The starting design is a 73-residue minibinder set against the β-sheet of its target, a YhcH/YjgK/YiaL family protein from Bacteroidota. All structures and effects on binding described here come from computation, not experiment.

Target: MVTQNPTKNYDSTEWESHKKYIDLQYVISGEEKIAVHPITKLKITKPYDASKDIVNYSGEGNIYTNVPETFFLFFPSDGHRPNITTGGNKADKKIIIKIRYAN

Starting design: MSEVTDEELERVLSAFFRFRDDPEADAVEEKIPLLSVAGEEEFRRELVRRIGERFRRAGKSAPDVIVSDRVVQ

Modelled complex:
């Protein structure tokens, strides 16, 4: 899946994780910041939503600048907070592949 | 039974490079079933290795991979 989304201020983004899918993200063009942290070190703010396969969290983690030639691989235990602006009203275009984790 | 198959890995690789090489391709959600839960570390290791190999065969540097709080190549 290829997406093109506007990036947002940090406070307008959310920490998330997925239970059913491994999440692979790779920026094709543009850039965004993405925060990463193990979910055992984050606090759940929204319980698991099975229709969207998402849990949301609050907390802090390491922030990376996601540029071309970097990809992120998030397993269910890996919390991530994507789409953070690097500045201004920027968008980025990225590939997202959901790989179903066996249940 | 608990091991990731070459078929599963190839489906992920094919989807990744198809989208990367054709940015005008329709966004199709690739939900790729894994046959086993055991082997998360093996899946991660093999996927990263195969992506790097494909980049190197194309004359490019292997991409950095971020998994949780670490970078893996």
């Amino acid at each position: 899946m290829v997406t093109q989304n506007p990036t947002k201020n940090y406070d307008s983004t959310e920490w998330e994780s997925h239970k059913k899918y491994i999440d692979l993200q790779y920026v094709i063009s543009g850039e965004e910041k993405i925060a990463v942290h193990p979910i055992t070190k984050l606090k759940i703010t929204k319980p698991y939503d099975a229709s969207k396969d998402i849990v949301n969290y609050s907390g802090e983690g390491n922030i990376y600048t996601n540029v071309p030639e970097t990809f992120f691989l998030f397993f269910p235990s890996d919390g991530h907070r994507p789409n953070i602006t690097t500045g201004g009203n920027k968008a980025d275009k990225k590939i997202i592949i959901k790989i179903r984790y066996a249940n | 039974m608990s091991e990731v198959t070459d078929e599963e890995l190839e489906r992920v690789l094919s989807a990744f490079f198809r989208f990367r090489d054709d940015p005008e391709a329709d966004a199709v959600e690739e939900k790729i079933p894994l046959l086993s839960v055991a082997g998360e570390e093996e899946f991660r290791r093999e996927l990263v290795r195969r992506i790097g190999e494909r980049f190197r065969r194309a004359g490019k540097s292997a991409p950095d991979v971020i998994v949780s709080d670490r970078v893996v190549q």

Two binder helices cover a largely hydrophobic face. The first brings V12, F16, F19 and R20 against target L24, Y26, I95, I97 and I99, and the second lays F43, R44, L47 and I51 over target I22, F71, L73 and F75. Binder strand 1 makes backbone hydrogen bonds at target R100, and strand 2 at target E69, F71 and L73. Each mutant is compared with the parent sequence, the best design up to that point. Substitutions always refer to the binder.

The first mutant, F16I, replaces a ring resting on target L24, Y26 and I97. Computed binding is essentially unchanged. The isoleucine keeps target L24 and I97 and trades Y26 for F71, suggesting that a sizeable aliphatic group can also fill this space.

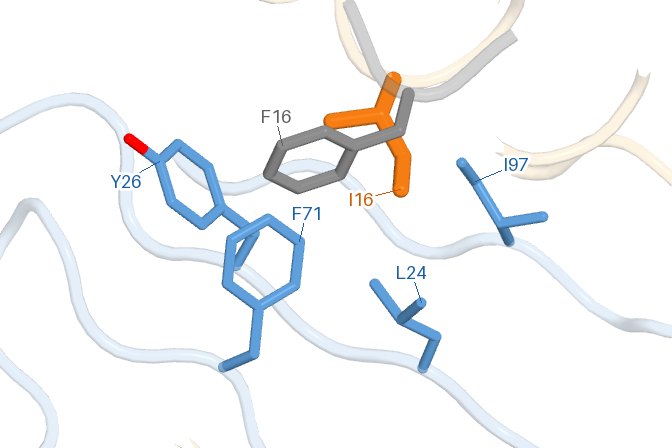
F16I beside target L24, Y26, F71 and I97, with the old side chain gray, the new one orange and target residues blue. Dashes in these pictures mark polar contacts in a single prediction; the text counts only contacts that most of the models share.

F16V+E40A+R44W+I51M alters the same ring and three helix 2 residues: E40 touches target F75 and hydrogen-bonds to Y101, R44 lies over target L73 and F75, and I51 meets target F71. Computed binding goes down. No reliable binding mode emerges, so the loss cannot be traced to particular contacts.

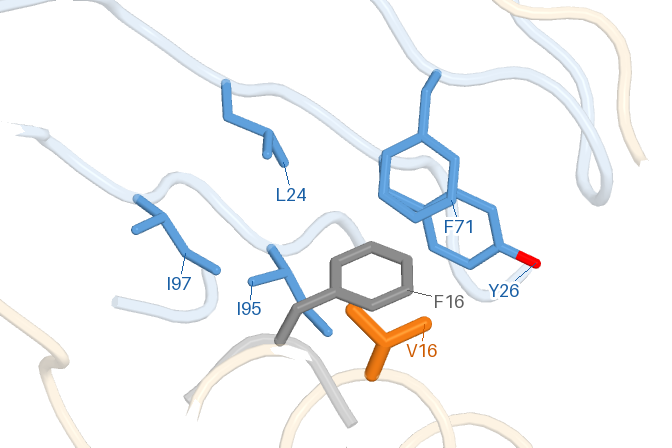
F16V with target L24, Y26, F71, I95 and I97.

In R20Y+P33D+R44E, the original R20 contacts target Y26 and I95, P33 grazes target R100, and R44 covers target L73 and F75. The modelled interface improves, and this becomes the parent sequence. Y20 stays on target Y26, E44 retains the arginine's partners, and D33 forms a salt bridge with target R100. Binder E29 also pairs with target K98, and binder E30 bonds to the backbone of target I96. Better charge matching along strand 1 is a plausible cause, though no substitution is tested alone.

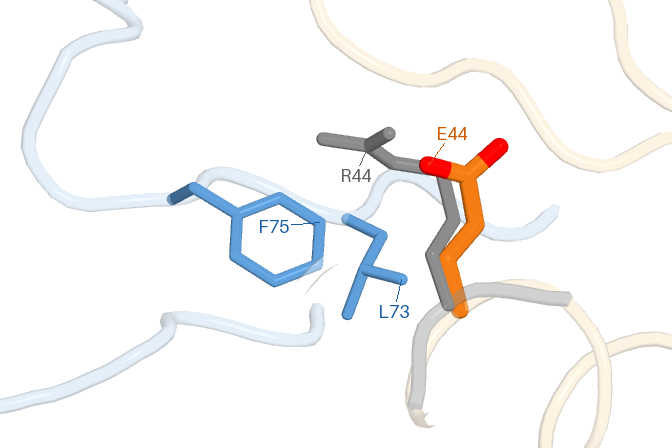
R44E next to target L73 and F75.

D64E lengthens a strand 2 residue whose backbone bonds to target E69 and F71. Computed binding holds level, and the parent sequence is kept. The same bonds persist, as expected of a position that acts through its main chain.

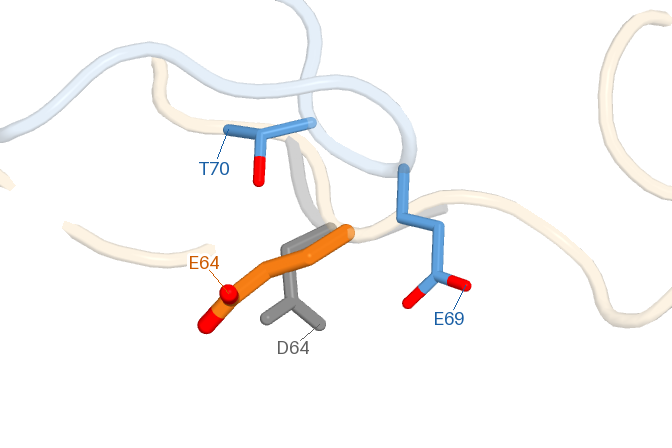
D64E with target E69 and T70.

Next is K31Y+L34M+L35M+S68N. K31 touches target Y21 and K98, L34 sits on target I99 and Y101, L35 skims target A102, and S68 hydrogen-bonds to target D78. The modelled interface is about as good as before, and the substitutions are not retained. Y31 and M34 keep their predecessors' partners, M35 stays peripheral, and N68 touches target D78 without the hydrogen bond. Flexible methionine seems an adequate stand-in for leucine.

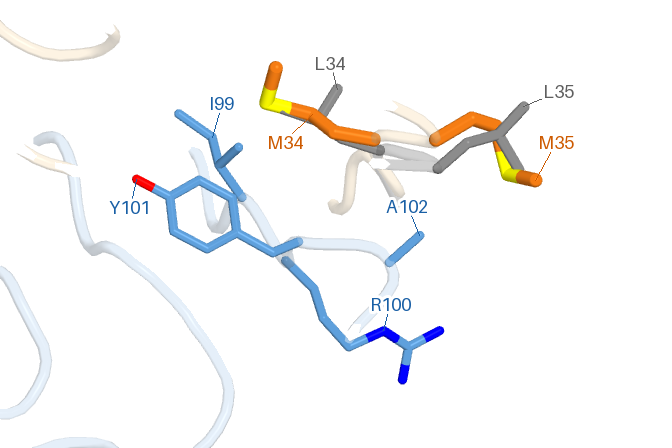
L34M and L35M alongside target I99, R100, Y101 and A102.

V12Y+E30M+E44I+F55R changes V12, which touches target I99; E30, backbone-paired with target I96 and K98; E44, over target L73 and F75; and F55, on target F71. Here the modelled interface deteriorates. M30 adds target I97, I44 reaches target I22 and I99, and R55 forms a salt bridge with target E69. However, Y12 finds no lasting partner, and binder positions 16 and 55 both leave target F71. The new contacts may not repay the disturbed hydrophobic packing.

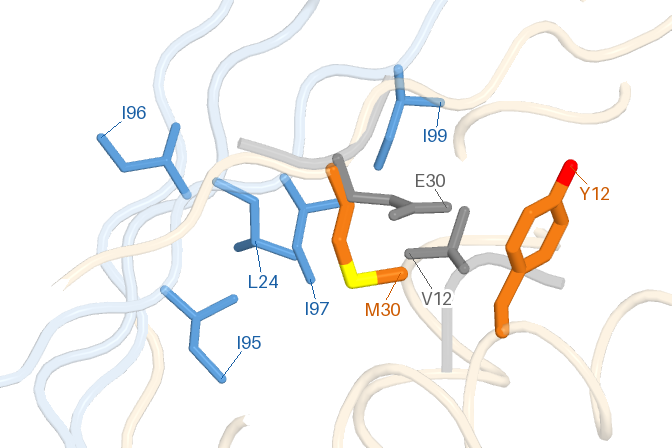
E30M and V12Y with target L24, I95, I96, I97 and I99.

I51K+I66M+R70L involves I51, on target F71, and I66, which pairs with the target strand while touching Y64, T70 and F72 there. Binder R70 only brushes target Y64. Computed binding goes down sharply, and the complex cannot be modelled with confidence. A charge in a hydrophobic site and the loss of a strand-favoring isoleucine are both possible causes.

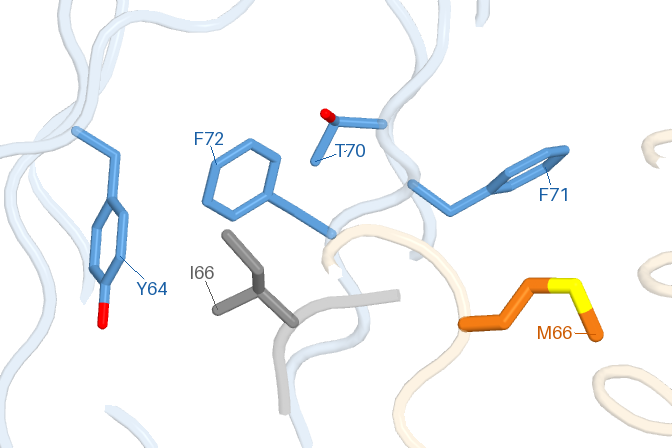
I66M, laid onto the earlier design's pose, with target Y64, T70, F71 and F72.

D69G removes the side chain of a loop residue whose backbone hydrogen-bonds to target Y64. Computed binding goes up substantially, making this the parent sequence. The bond remains, while distant strand 1 extends its pairing at both ends, binder V28 with target K94 and binder S36 with target A102. Glycine may ease the turn or remove a charge unwelcome near target D78, but local contacts do not explain the gain.

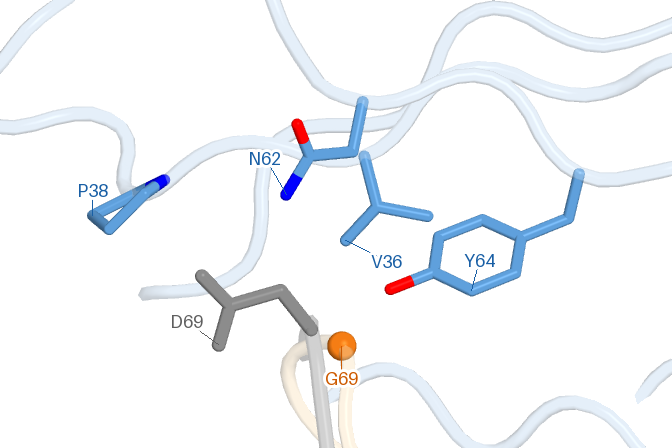
D69G near target V36, P38, N62 and Y64.

In F19M+V28T+E40R+G69T, F19 and V28 both start on target I95, with V28 also backbone-paired to target K94 and I96. E40 touches target F75, and G69 bonds to target Y64. The modelled interface deteriorates markedly. M19 gains neighbors, and R40 and T69 both engage target D78, but T28 leaves its strand partners and binder E29 and E30 lose theirs in part. This fraying of strand 1 probably outweighs the additions.

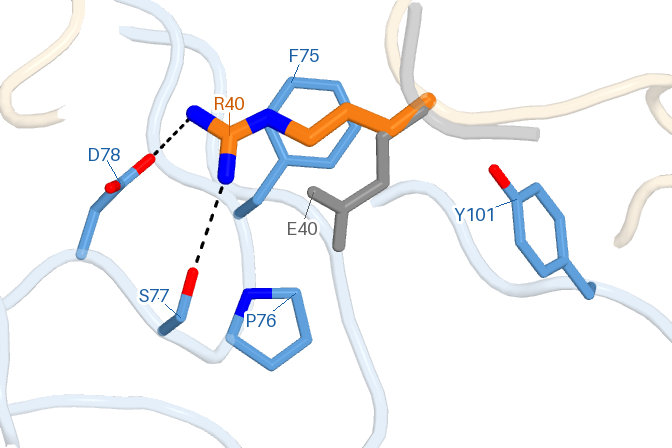
E40R with target F75, P76, S77, D78 and Y101.

D26Y+K31E+D33P+V37E replaces K31, on target Y21 and K98, and D33, which bonds to target Y21 and R100. D26 and V37 lie loosely near the target's N and C termini, respectively. Computed binding goes down, and the binder shifts. E31 and P33 make only glancing contacts, Y26 and E37 none that persist, and binder V28 separates from target K94. Proline, lacking both a charge and an amide hydrogen, is probably ill suited to this strand.

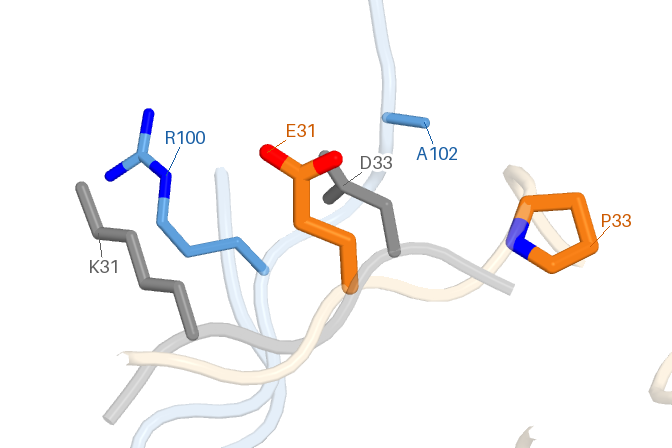
K31E and D33P with target R100 and A102, the old binder laid onto the new pose.

The mutant A15I+F16K+E29A+I32V alters A15, at the edge of target I97; F16, now on target Y26, F71 and I95; E29, salt-bridged to target K98; and I32, on target I97. A steep fall in computed binding follows, with no dependable placement of the binder. Burying lysine among hydrophobic residues is a likely cost, possibly compounded by the missing salt bridge.

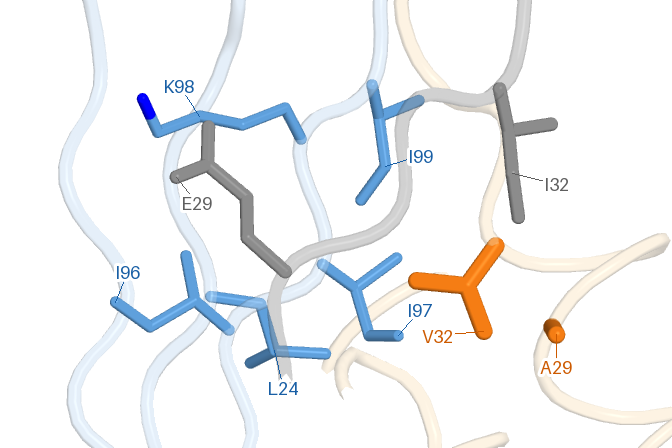
I32V and E29A, laid onto the earlier design's pose, with target L24, I96, I97, K98 and I99.

L34F exchanges a leucine that lies against target I99 and Y101 and pairs with the backbone of target R100 and A102. Computed binding goes down a long way. The phenylalanine keeps target I99 and R100 but loses Y101 and A102, and binder S36 also releases target A102. Since methionine was tolerated in an earlier mutant, the rigid ring's shape is the likely problem.

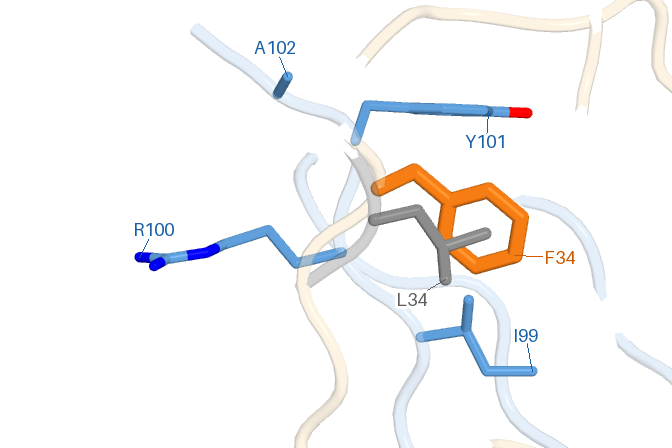
L34F with target I99, R100, Y101 and A102.

G39T+D64M+S68N+G69Y covers G39, which has no regular partner; D64, paired with target E69 and F71; S68, bonded to target D78; and G69, bonded to target Y64. The modelled interface deteriorates severely. T39 gains a backbone bond to target Y101 and M64 keeps its pairing, but N68 and Y69 lose their hydrogen bonds. Because S68N appeared in a neutral mutant, replacing G69 is a stronger suspect, though it is not isolated.

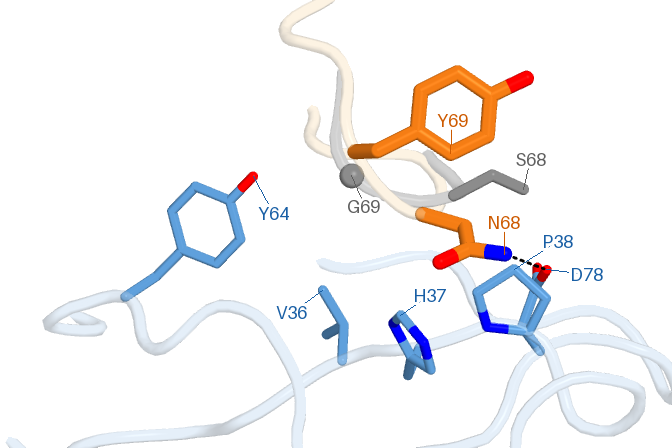
G69Y and S68N with target V36, H37, P38, Y64 and D78.

F19Y+D26G+A27N+D64E takes in F19, on target I95, and the backbone-paired D64, along with D26 and A27, which hover near target T3 and K93. The modelled interface improves, and all four pass into the parent sequence. Y19 and E64 keep the old contacts. N27 bonds to the backbones of target T3 and K94 and lies against target Q4 and N5, while G26 makes only light contact. D64E alone was neutral, so the loop's hold on the target's N-terminal segment is the likeliest source of the gain.

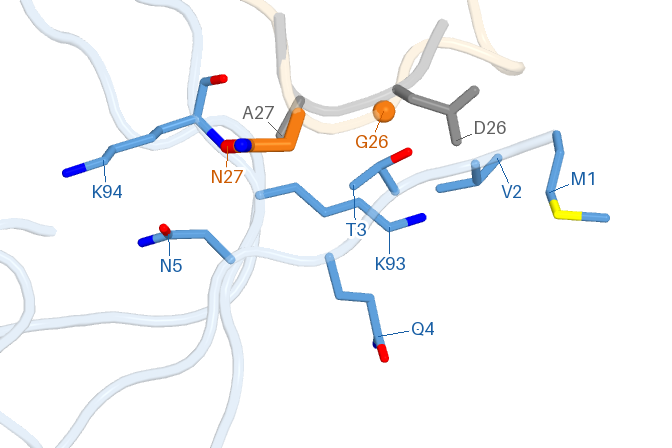
A27N and D26G among target M1, V2, T3, Q4, N5, K93 and K94.

G26L adds a side chain where glycine passes close to target V2, T3, I28, K93 and K94. Computed binding goes down greatly. The leucine makes no stable contact, and binder N27 loses its bonds to target T3 and K94. Glycine probably permits the loop shape or close approach that positions N27.

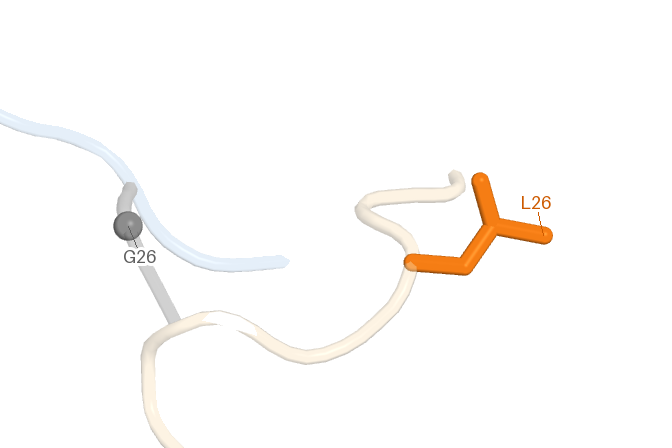
G26L, with the old binder laid onto the new pose and no target residue near enough to draw.

In Y19R+S36T+S68R, Y19 rests on target I95, S36 grazes target Y101 and A102, and S68 bonds to target D78 and the backbone of target L73. Computed binding goes down. R19 still touches target I95, T36 drifts clear, and R68 forms a salt bridge with target D78 but loses the backbone bond. Binder D33 also loses its bridge to target R100. The new ion pair apparently cannot offset these changes.

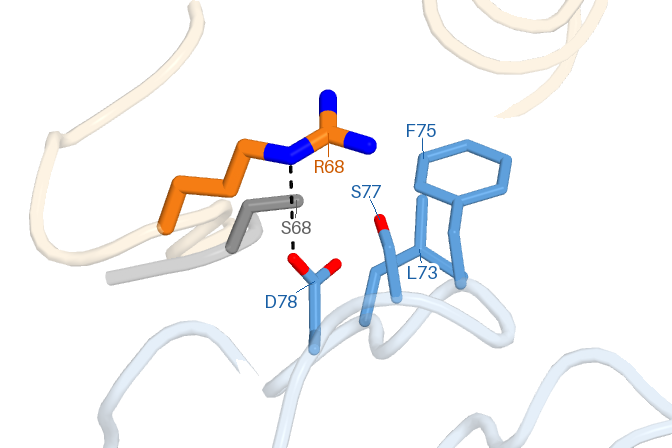
S68R with target L73, F75, S77 and D78.

F16A+N27Y+E64S replaces the ring on target Y26, F71 and I95, the asparagine linking target T3 and K94, and the residue paired with target E69 and F71. The modelled interface deteriorates. S64 preserves the pairing, but A16 scarcely reaches the sheet, and Y27 touches target V2, N5, K94 and I96 without the asparagine's hydrogen bonds. Either the cavity or the missing bonds could be responsible.

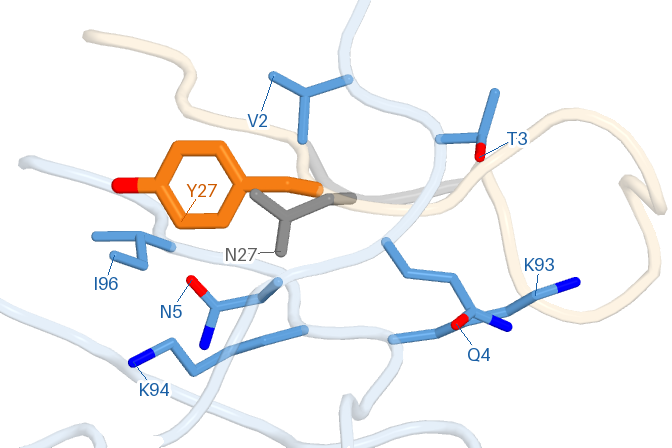
N27Y with target V2, T3, Q4, N5, K93, K94 and I96.

K31F+L34E+P63G changes K31, on target Y21 and K98; L34, on target I99 and Y101; and P63, on target E69 and F71. The drop in computed binding is large, and no trustworthy complex is obtained. An aromatic residue at binder position 31 was tolerated before, which points toward the carboxylate in a hydrophobic site or the loss of proline's rigidity.

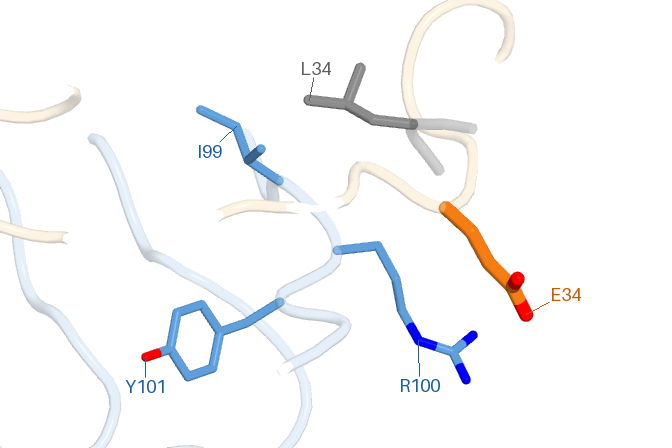
L34E with target I99, R100 and Y101.

E44D shortens by one methylene a helix 2 residue that touches target F75. Computed binding goes down heavily. The aspartate still meets target F75, but neighboring binder F43 no longer does. Aspartate favors helices less and holds its charge nearer the backbone, which may unsettle this patch, although the contacts hardly account for so large an effect.

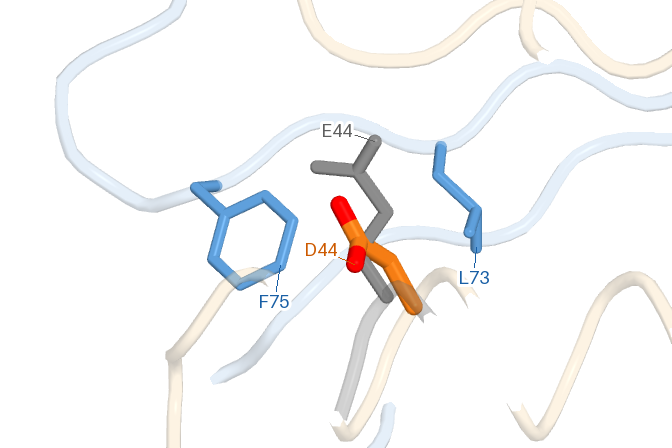
E44D beside target L73 and F75.

The best design overall is F19Y+R20Y+D26G+A27N+P33D+R44E+D64E+D69G. Its computed binding is far above that of the start, and its interface is predicted with confidence.

Final design: MSEVTDEELERVLSAFFRYYDDPEAGNVEEKIDLLSVAGEEEFERELVRRIGERFRRAGKSAPEVIVSGRVVQ

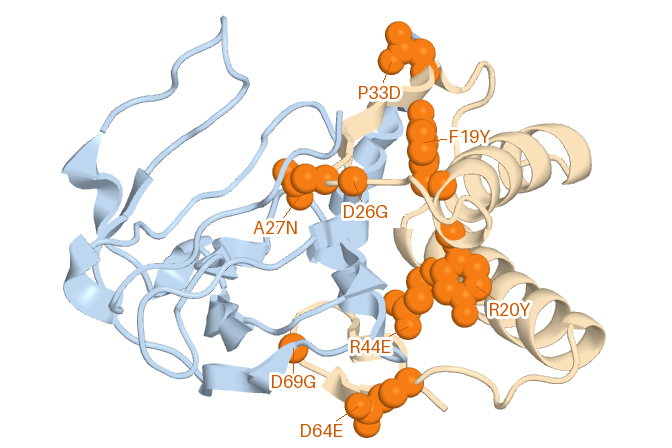
The final complex, with the target pale blue, the binder pale orange and side chains that differ from the start as orange spheres.

Against this target, the predictions favor a binder that pairs with two strands and covers the hydrophobic face between them. Binder residues 28 to 34 follow the target backbone from K94 to A102, and residues 64 to 68 follow it from E69 to L73. Over the face, binder V12, F16, I32, F43, L47, I51 and F55 supply nonpolar bulk, with Y19 and Y20 on target I95 and Y26. Isoleucine can serve at binder position 16, whereas position 34 suits leucine or methionine but not phenylalanine.

At the rim, the predictions favor acidic residues at binder positions 29 and 33, opposite target K98 and R100, and a small hydrogen-bonding serine at 68, facing target D78. Binder position 44 prefers glutamate to aspartate, while 64 accepts either. The loops do best with glycine at 26 and 69 and asparagine at 27, the glycines having the support of single substitutions.

Features to avoid, on the less direct evidence of combined mutants, are charges in the hydrophobic sites at binder positions 16, 34 and 51, proline within strand 1, and bulky residues at 69. Added side-chain contacts do not rescue computed binding in mutants that give up backbone pairing or hydrophobic packing to make them.